# Mutating a minibinder against UPF0201 protein C4K48_12095

An arginine on a surface loop stood out in this site, offering a positive charge near a lysine, several acidic residues and a pair of prolines. The target was the archaeal UPF0201 protein C4K48_12095, and the binder was a 78-residue miniprotein. All structures and binding outcomes described here were computed, and none was measured.

Target sequence: MEITIRCPVHPTEDTERVKKAVETHLGDIPLGIVKHDQILEMTSTDTDRDRLSLVKQAIHEKRILAAVRTRLLKNFNDLEYTTSIHLDKQAAFVGKFRLIDNDDENPPLGSIEIHLLFTSVPLFREFLDWFCPRTKDGKVIS

Starting binder: SKLEKLVKKYDKGYIFLTMKKGLVKVIFEDEKENEETVEVDKEEVKELIEIIKDIEKFKDVKANLEYALKQIEKEEAQ

This is the structural model for those sequences.
């Protein structure tokens, strides 16, 4: 699998603050910067799912496993084997984990995107069971 | 004003923004994650900026409101 993290840095934003916001949820990961016209983009690519361990812990602590699982399934493209979730950058500035779970609404200054690419549907389902396992009565089931 | 009361009520909490088709939603959240959401027009965005302009903890909220205002004004000019 391939994991791509992307977060815009608008001209009115402080690059180091945006970096710290990304690190709040993803830890100390190698972040590169790419310029797209007038907007910088922080990005990182990895093949190791353990890069998402802090996010996995956060979705468990917030008890939103079902919401994240549903979003990943809804966004899954079964022709390209891709999916994504978005985290609120504004919330990350203040140390809060907030899933953006609306199709039509976006924060004004963008979000932290976690983009996932798989080689097959079985590998995607194996990832789902690891990242956001099904729960019963608030407990993870195998 | 209503916005002044909300900012005071949530002074130990958080303010988040989202946009849909030029409409701005302001989400007020307390320390226990109870939320109130208010749809605001362009003038209310300007009012909120003035209310929070000197509140350090909301400087990132102010930046988001200013960007949202610019987007609203761009769409009105087209």
């Amino acid at each position: 699998m391939e994991i791509t993290i992307r977060c815009p840095v608008h001209p009115t934003e402080d690059t180091e603050r945006v970096k710290k916001a990304v690190e709040t949820h993803l830890g100390d990961i190698p972040l590169g910067i790419v310029k797209h016209d007038q907007i910088l983009e922080m990005t990182s690519t990895d093949t190791d799912r353990d890069r998402l361990s802090l996010v996995k812990q956060a979705i468990h602590e917030k008890r939103i496993l079902a919401a994240v699982r549903t979003r990943l399934l809804k966004n899954f493209n079964d022709l390209e084997y891709t999916t994504s979730i978005h985290l609120d950058k504004q919330a990350a500035f203040v140390g809060k984990f907030r899933l953006i779970d609306n199709d039509d609404e976006n924060p004004p200054l963008g979000s932290i995107e976690i983009h996932l690419l798989f080689t097959s549907v079985p590998l995607f389902r194996e990832f789902l069971d690891w990242f956001c396992p099904r729960t019963k009565d608030g407990k993870v089931i195998s | 004003s209503k916005l002044e009361k909300l900012v005071k009520k949530y002074d130990k909490g958080y303010i988040f923004l989202t946009m849909k088709k030029g409409l701005v939603k302001v989400i007020f959240e307390d320390e226990k994650e109870n939320e109130e959401t208010v749809e605001v027009d362009k003038e209310e965005v300007k009012e909120l900026i003035e209310i929070i302009k000197d509140i350090e903890k909301f400087k990132d909220v102010k930046a988001n409101l200013e960007y949202a205002l610019k987007q609203i004004e761009k769409e009105e000019a087209q």

The binder's first strand ran along target residues Q90, V94 and D104 to P108. Its second and third strands presented acidic side chains to target K62, K96 and R98, while its third helix faced target F93, P108 and L109. The starting design served as the first lead.

## 1. E33D

E33D was predicted to be harmless, with no real gain. The shorter acid on the binder's third strand still formed salt bridges with target K62 and K96, suggesting some latitude in length. The current lead kept E33.

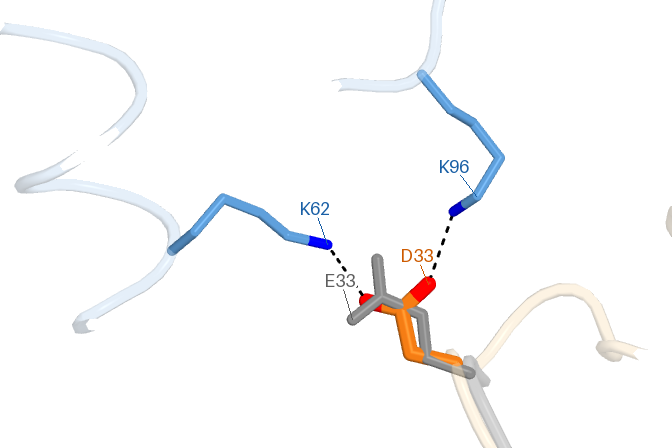
E33D beside target K62 and K96, with the old side chain gray, the new one orange and target residues blue. These views use one predicted model apiece and draw its polar contacts as dashes; some don't hold up in repeat predictions, and the text doesn't count them.

## 2. L17N

L17N was a far poorer predicted binder. On the first strand, leucine had packed against target P108 while its backbone hydrogen-bonded to Q90. The variant could not be placed reliably, perhaps because a polar amide was a poor partner for the proline ring. L17 stayed.

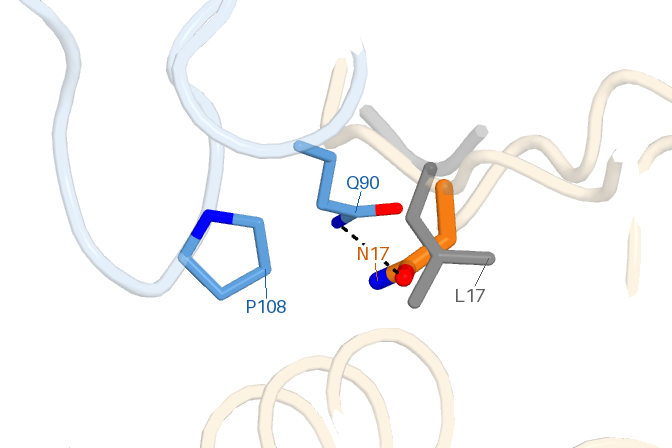
L17N with target Q90 and P108.

## 3. D60E

D60E came out ahead in the prediction and became the current lead. Like aspartate, glutamate on the third helix paired with target R17 and lay against F93. Elsewhere, binder E29 and E35 lost their salt bridges to target R98. Extra reach may have helped, but the contacts did not explain the gain.

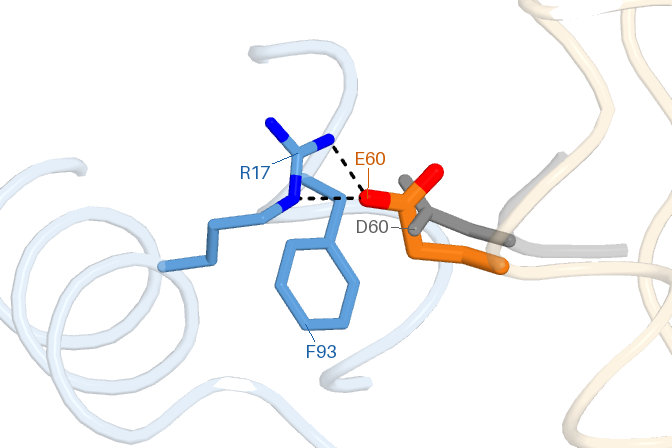
D60E with target R17 and F93.

## 4. E35S

E35S was predicted to be very harmful and was discarded. Neither side chain made a stable target contact from this third-strand position, although binder F16 lost its packing against target R98. Removing negative charge near that arginine may have mattered, but the size of the drop remained unexplained.

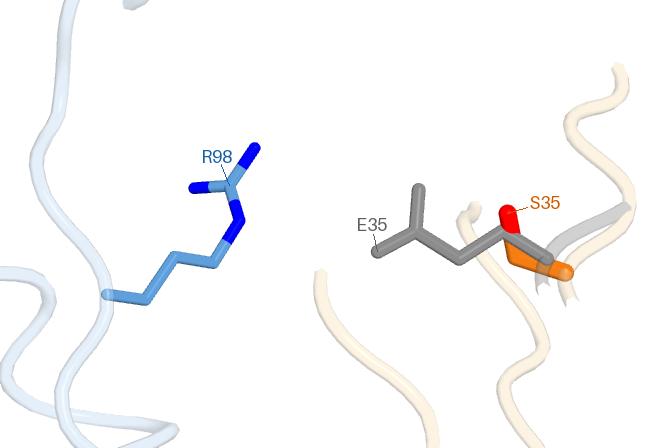
E35S and target R98.

## 5. A68L

A68L fell far behind in the prediction. Alanine on the third helix had nestled against target P108, whereas leucine only grazed it. The first strand's contacts also shifted: binder K21 engaged target D104, but L17 left P108 and F16 left R98. The larger side chain probably disturbed a close fit, and A68 was retained.

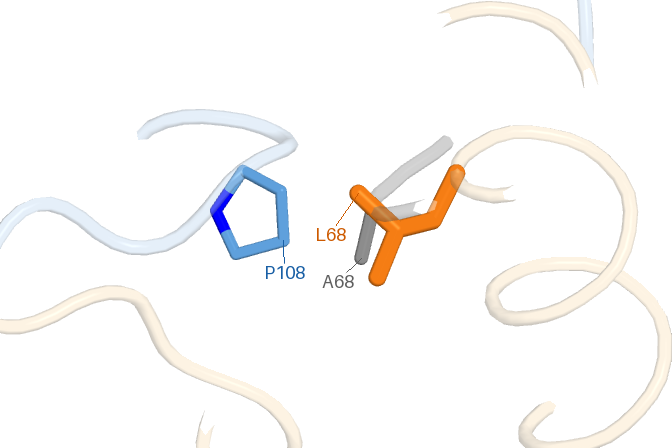
A68L beside target P108.

## 6. M19P

M19P made a much poorer predicted binder and was rejected. Methionine on the first strand had rested on target P108 and shared a backbone hydrogen bond with N106. Proline lacks an amide hydrogen and distorts strands, which could explain why no dependable binding arrangement emerged.

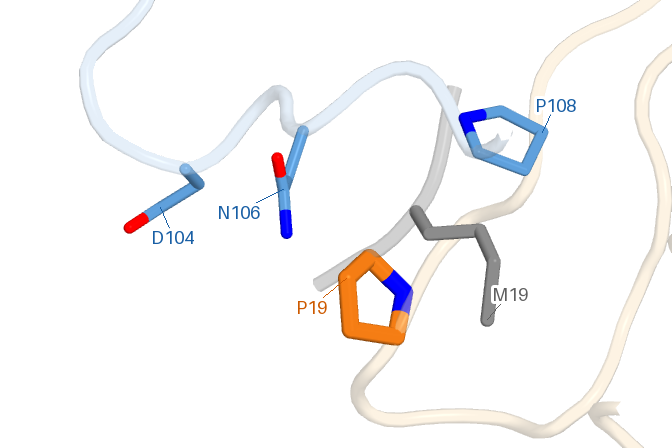
M19P with target D104, N106 and P108.

## 7. T18Y/I27D

T18Y/I27D was a better predicted binder and took over as the current lead. Threonine on the first strand had touched target E105 and hydrogen-bonded to the N106 backbone. Tyrosine reached farther, hydrogen-bonding to D88 and R98 and packing against D88, E105, N106 and P107.

On the second strand, isoleucine had only skimmed target R98, whereas aspartate formed a salt bridge with it. Binder E29 also regained its bridge to R98. Both mutations suited this polar patch, so neither could be credited alone.

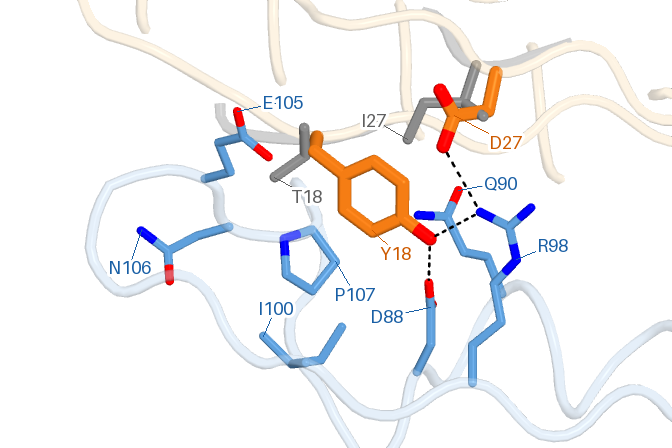
T18Y/I27D among target D88, R98, E105, N106 and P107.

## 8. K59D

K59D left predicted binding essentially unchanged. Neither residue held a lasting target contact from this spot on the third helix, which probably explained the tolerance for reversed charge. Binder F16 picked up packing against target K96, while binder E60 came near the like charge of target E13. The current lead kept K59.

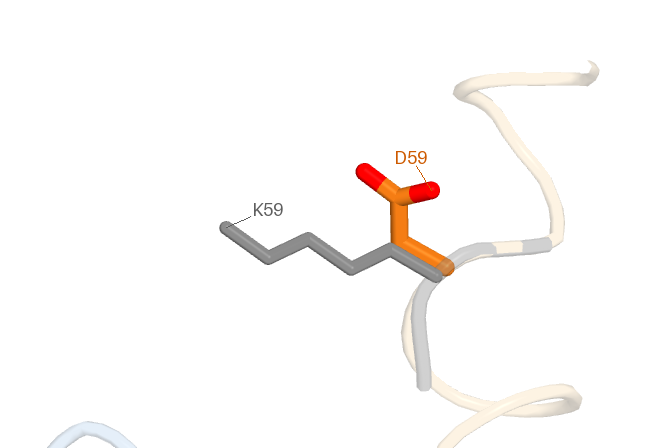
K59D, with no target residue near enough to be drawn.

## 9. Y18F/N64H

Y18F/N64H came out far behind in the prediction and was dropped. Phenylalanine still packed against target E105, N106 and P107 but, lacking a hydroxyl, lost the hydrogen bonds to D88 and R98. On the third helix, histidine touched target Q90 and L109, giving up asparagine's packing on P108 and hydrogen bond to the L109 backbone. Either mutation, or both, could have been responsible.

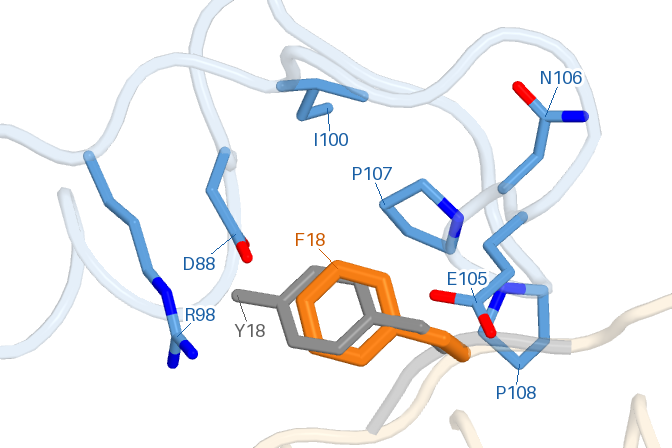
Y18F among target D88, R98, E105, N106 and P107.

## 10. L17R/E29A

L17R/E29A was predicted to be severely harmful, and the current lead stood. A long, charged side chain replaced the leucine beside target P108, while alanine removed the second-strand acid that had paired with target K96 and R98. The complex could not be modelled with confidence. The first mutation echoed the trouble with L17N, but the cost of E29A could not be separated out.

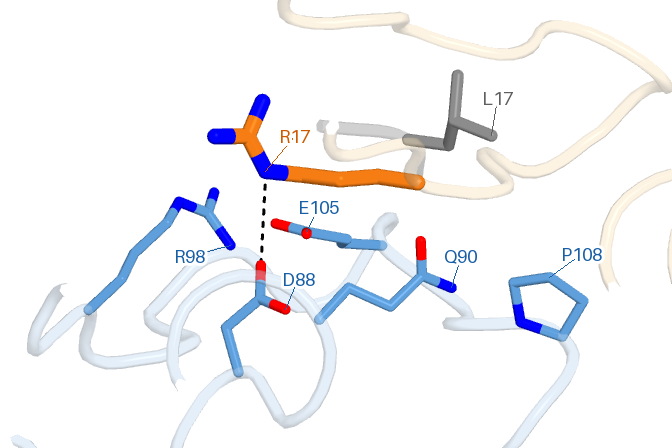
Binder mutation L17R with target D88, Q90, R98 and P108.

## 11. F16E

F16E was a far poorer predicted binder. Phenylalanine on the first strand had covered target Q90, A91, V94 and R98. Glutamate kept the Q90 contact and bridged to R98, but lost A91 and V94 and sat near the negative D88. Binder Y18 also lost some packing. The salt bridge apparently could not offset lost nonpolar contact and charge repulsion, so F16 remained.

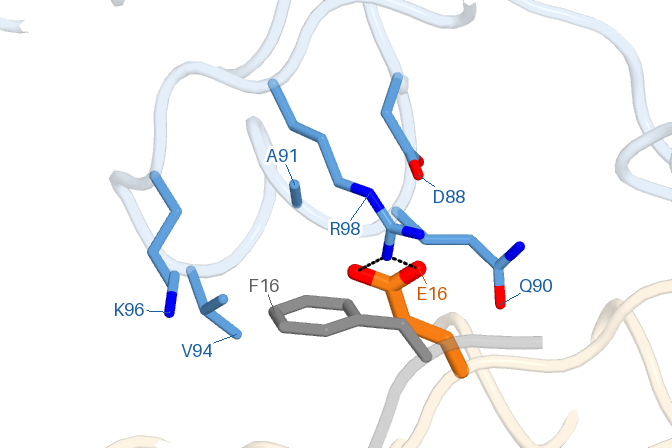
F16E among target D88, Q90, A91, V94 and R98.

## 12. A63P

A63P finished about level in the prediction and was not adopted. Alanine and proline alike merely brushed target L109 from the third helix. Binder N64 lost its hydrogen bond to the L109 backbone and A68 lost P108, while binder F16 and E60 gained packing on target K96 and V94, respectively. These changes may have balanced out, although proline often disrupts helices.

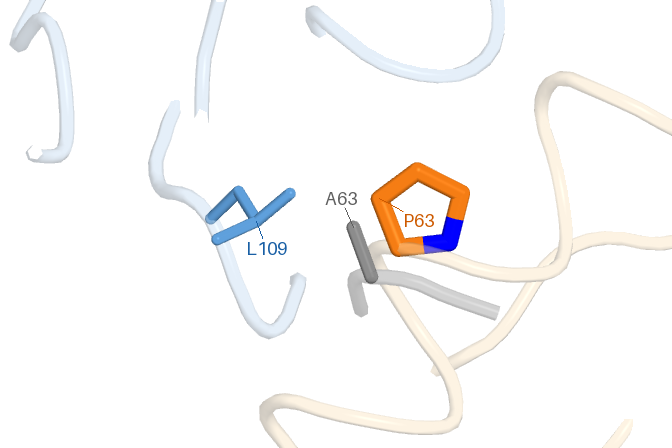
A63P near target L109.

## 13. E60Y

E60Y was predicted to be helpful and became the current lead. Glutamate had paired with target R17 and touched F93. Tyrosine gave up that salt bridge but hydrogen-bonded to target E13 and packed against E13, Q90, F93 and L109. A broad ring with a polar tip seemed to suit this mixed surface better than either acid.

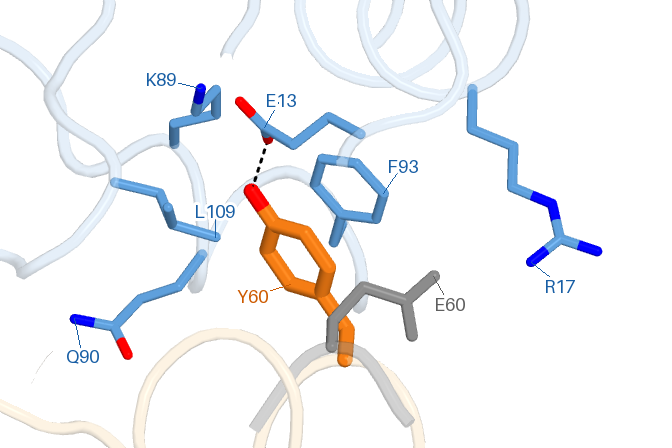
E60Y among target E13, R17, Q90, F93 and L109.

## 14. M19N/Y60M

M19N/Y60M dropped far behind in the prediction and was set aside. Asparagine put a polar group where methionine had met target P108, though it could still, in principle, make the backbone bond to N106. Methionine at binder position 60 lacked the ring and hydroxyl that had engaged target F93 and E13. No trustworthy complex emerged, and neither mutation could be singled out.

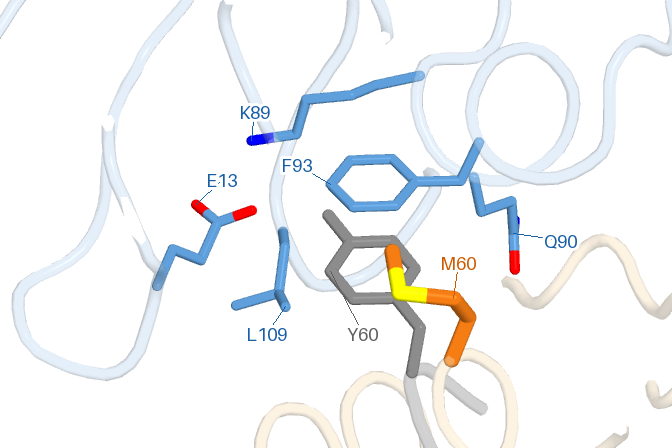
Y60M, with the variant overlaid on the earlier design's pose, beside target E13, Q90, F93 and L109.

## 15. F16E/E33N

F16E/E33N was a much poorer predicted binder, leaving the current lead in place. Glutamate again traded packing on target A91 and V94 for a bridge to R98 and proximity to D88. Neutral asparagine lost the salt bridges to target K62 and K96, and binder D27 lost its bridge to R98. F16E alone had already caused a large predicted loss, so the effect of E33N remained uncertain.

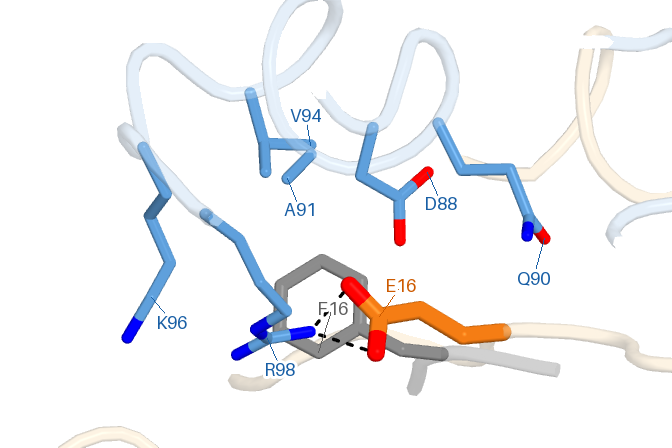
F16E with target D88, Q90, A91, V94, K96 and R98.

## 16. L17F

L17F was predicted to be highly harmful and was not kept. Phenylalanine preserved the nonpolar character of the leucine against target P108, yet gave no credible docked structure. Taken with the asparagine and arginine variants, this suggested that size and shape mattered here as well as hydrophobicity.

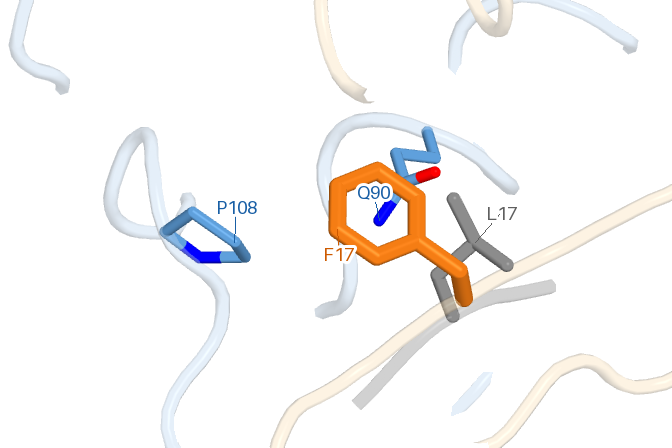
L17F with target Q90 and P108.

## What the predictions favored

The best design overall carried T18Y/I27D/D60Y. It was a far better predicted binder than the start, with a confidently modelled interface.

Final binder: SKLEKLVKKYDKGYIFLYMKKGLVKVDFEDEKENEETVEVDKEEVKELIEIIKDIEKFKYVKANLEYALKQIEKEEAQ

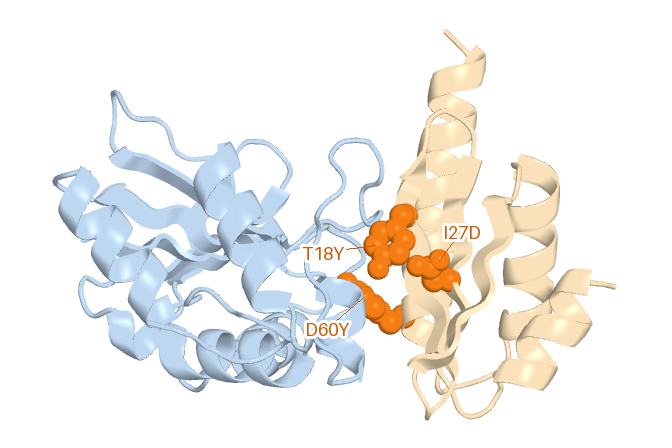
The final complex, with the target pale blue, the binder pale orange and side chains that differ from the start as orange spheres.

The predictions favored a closely fitted first strand on the binder: aromatic F16 over target A91 and V94, aliphatic L17 and M19 against P108, and backbone hydrogen bonds to Q90 and N106. Binder Y18, reaching target D88 and R98, was favored together with D27. Acids at binder positions 27, 29, 33 and 35 complemented target K62, K96 and R98 in the final model, with either length tolerated at 33.

On the third helix, the preferred design had tyrosine at 60 spanning target E13, F93 and L109, with N64 and Y67 along P108 and L109, and a small alanine at 68. Binder positions 59 and 63 tolerated the mutations tried.

The predictions argued against an acid at binder position 16, polar or aromatic replacements for L17, proline at 19, serine at 35 and added bulk at 68.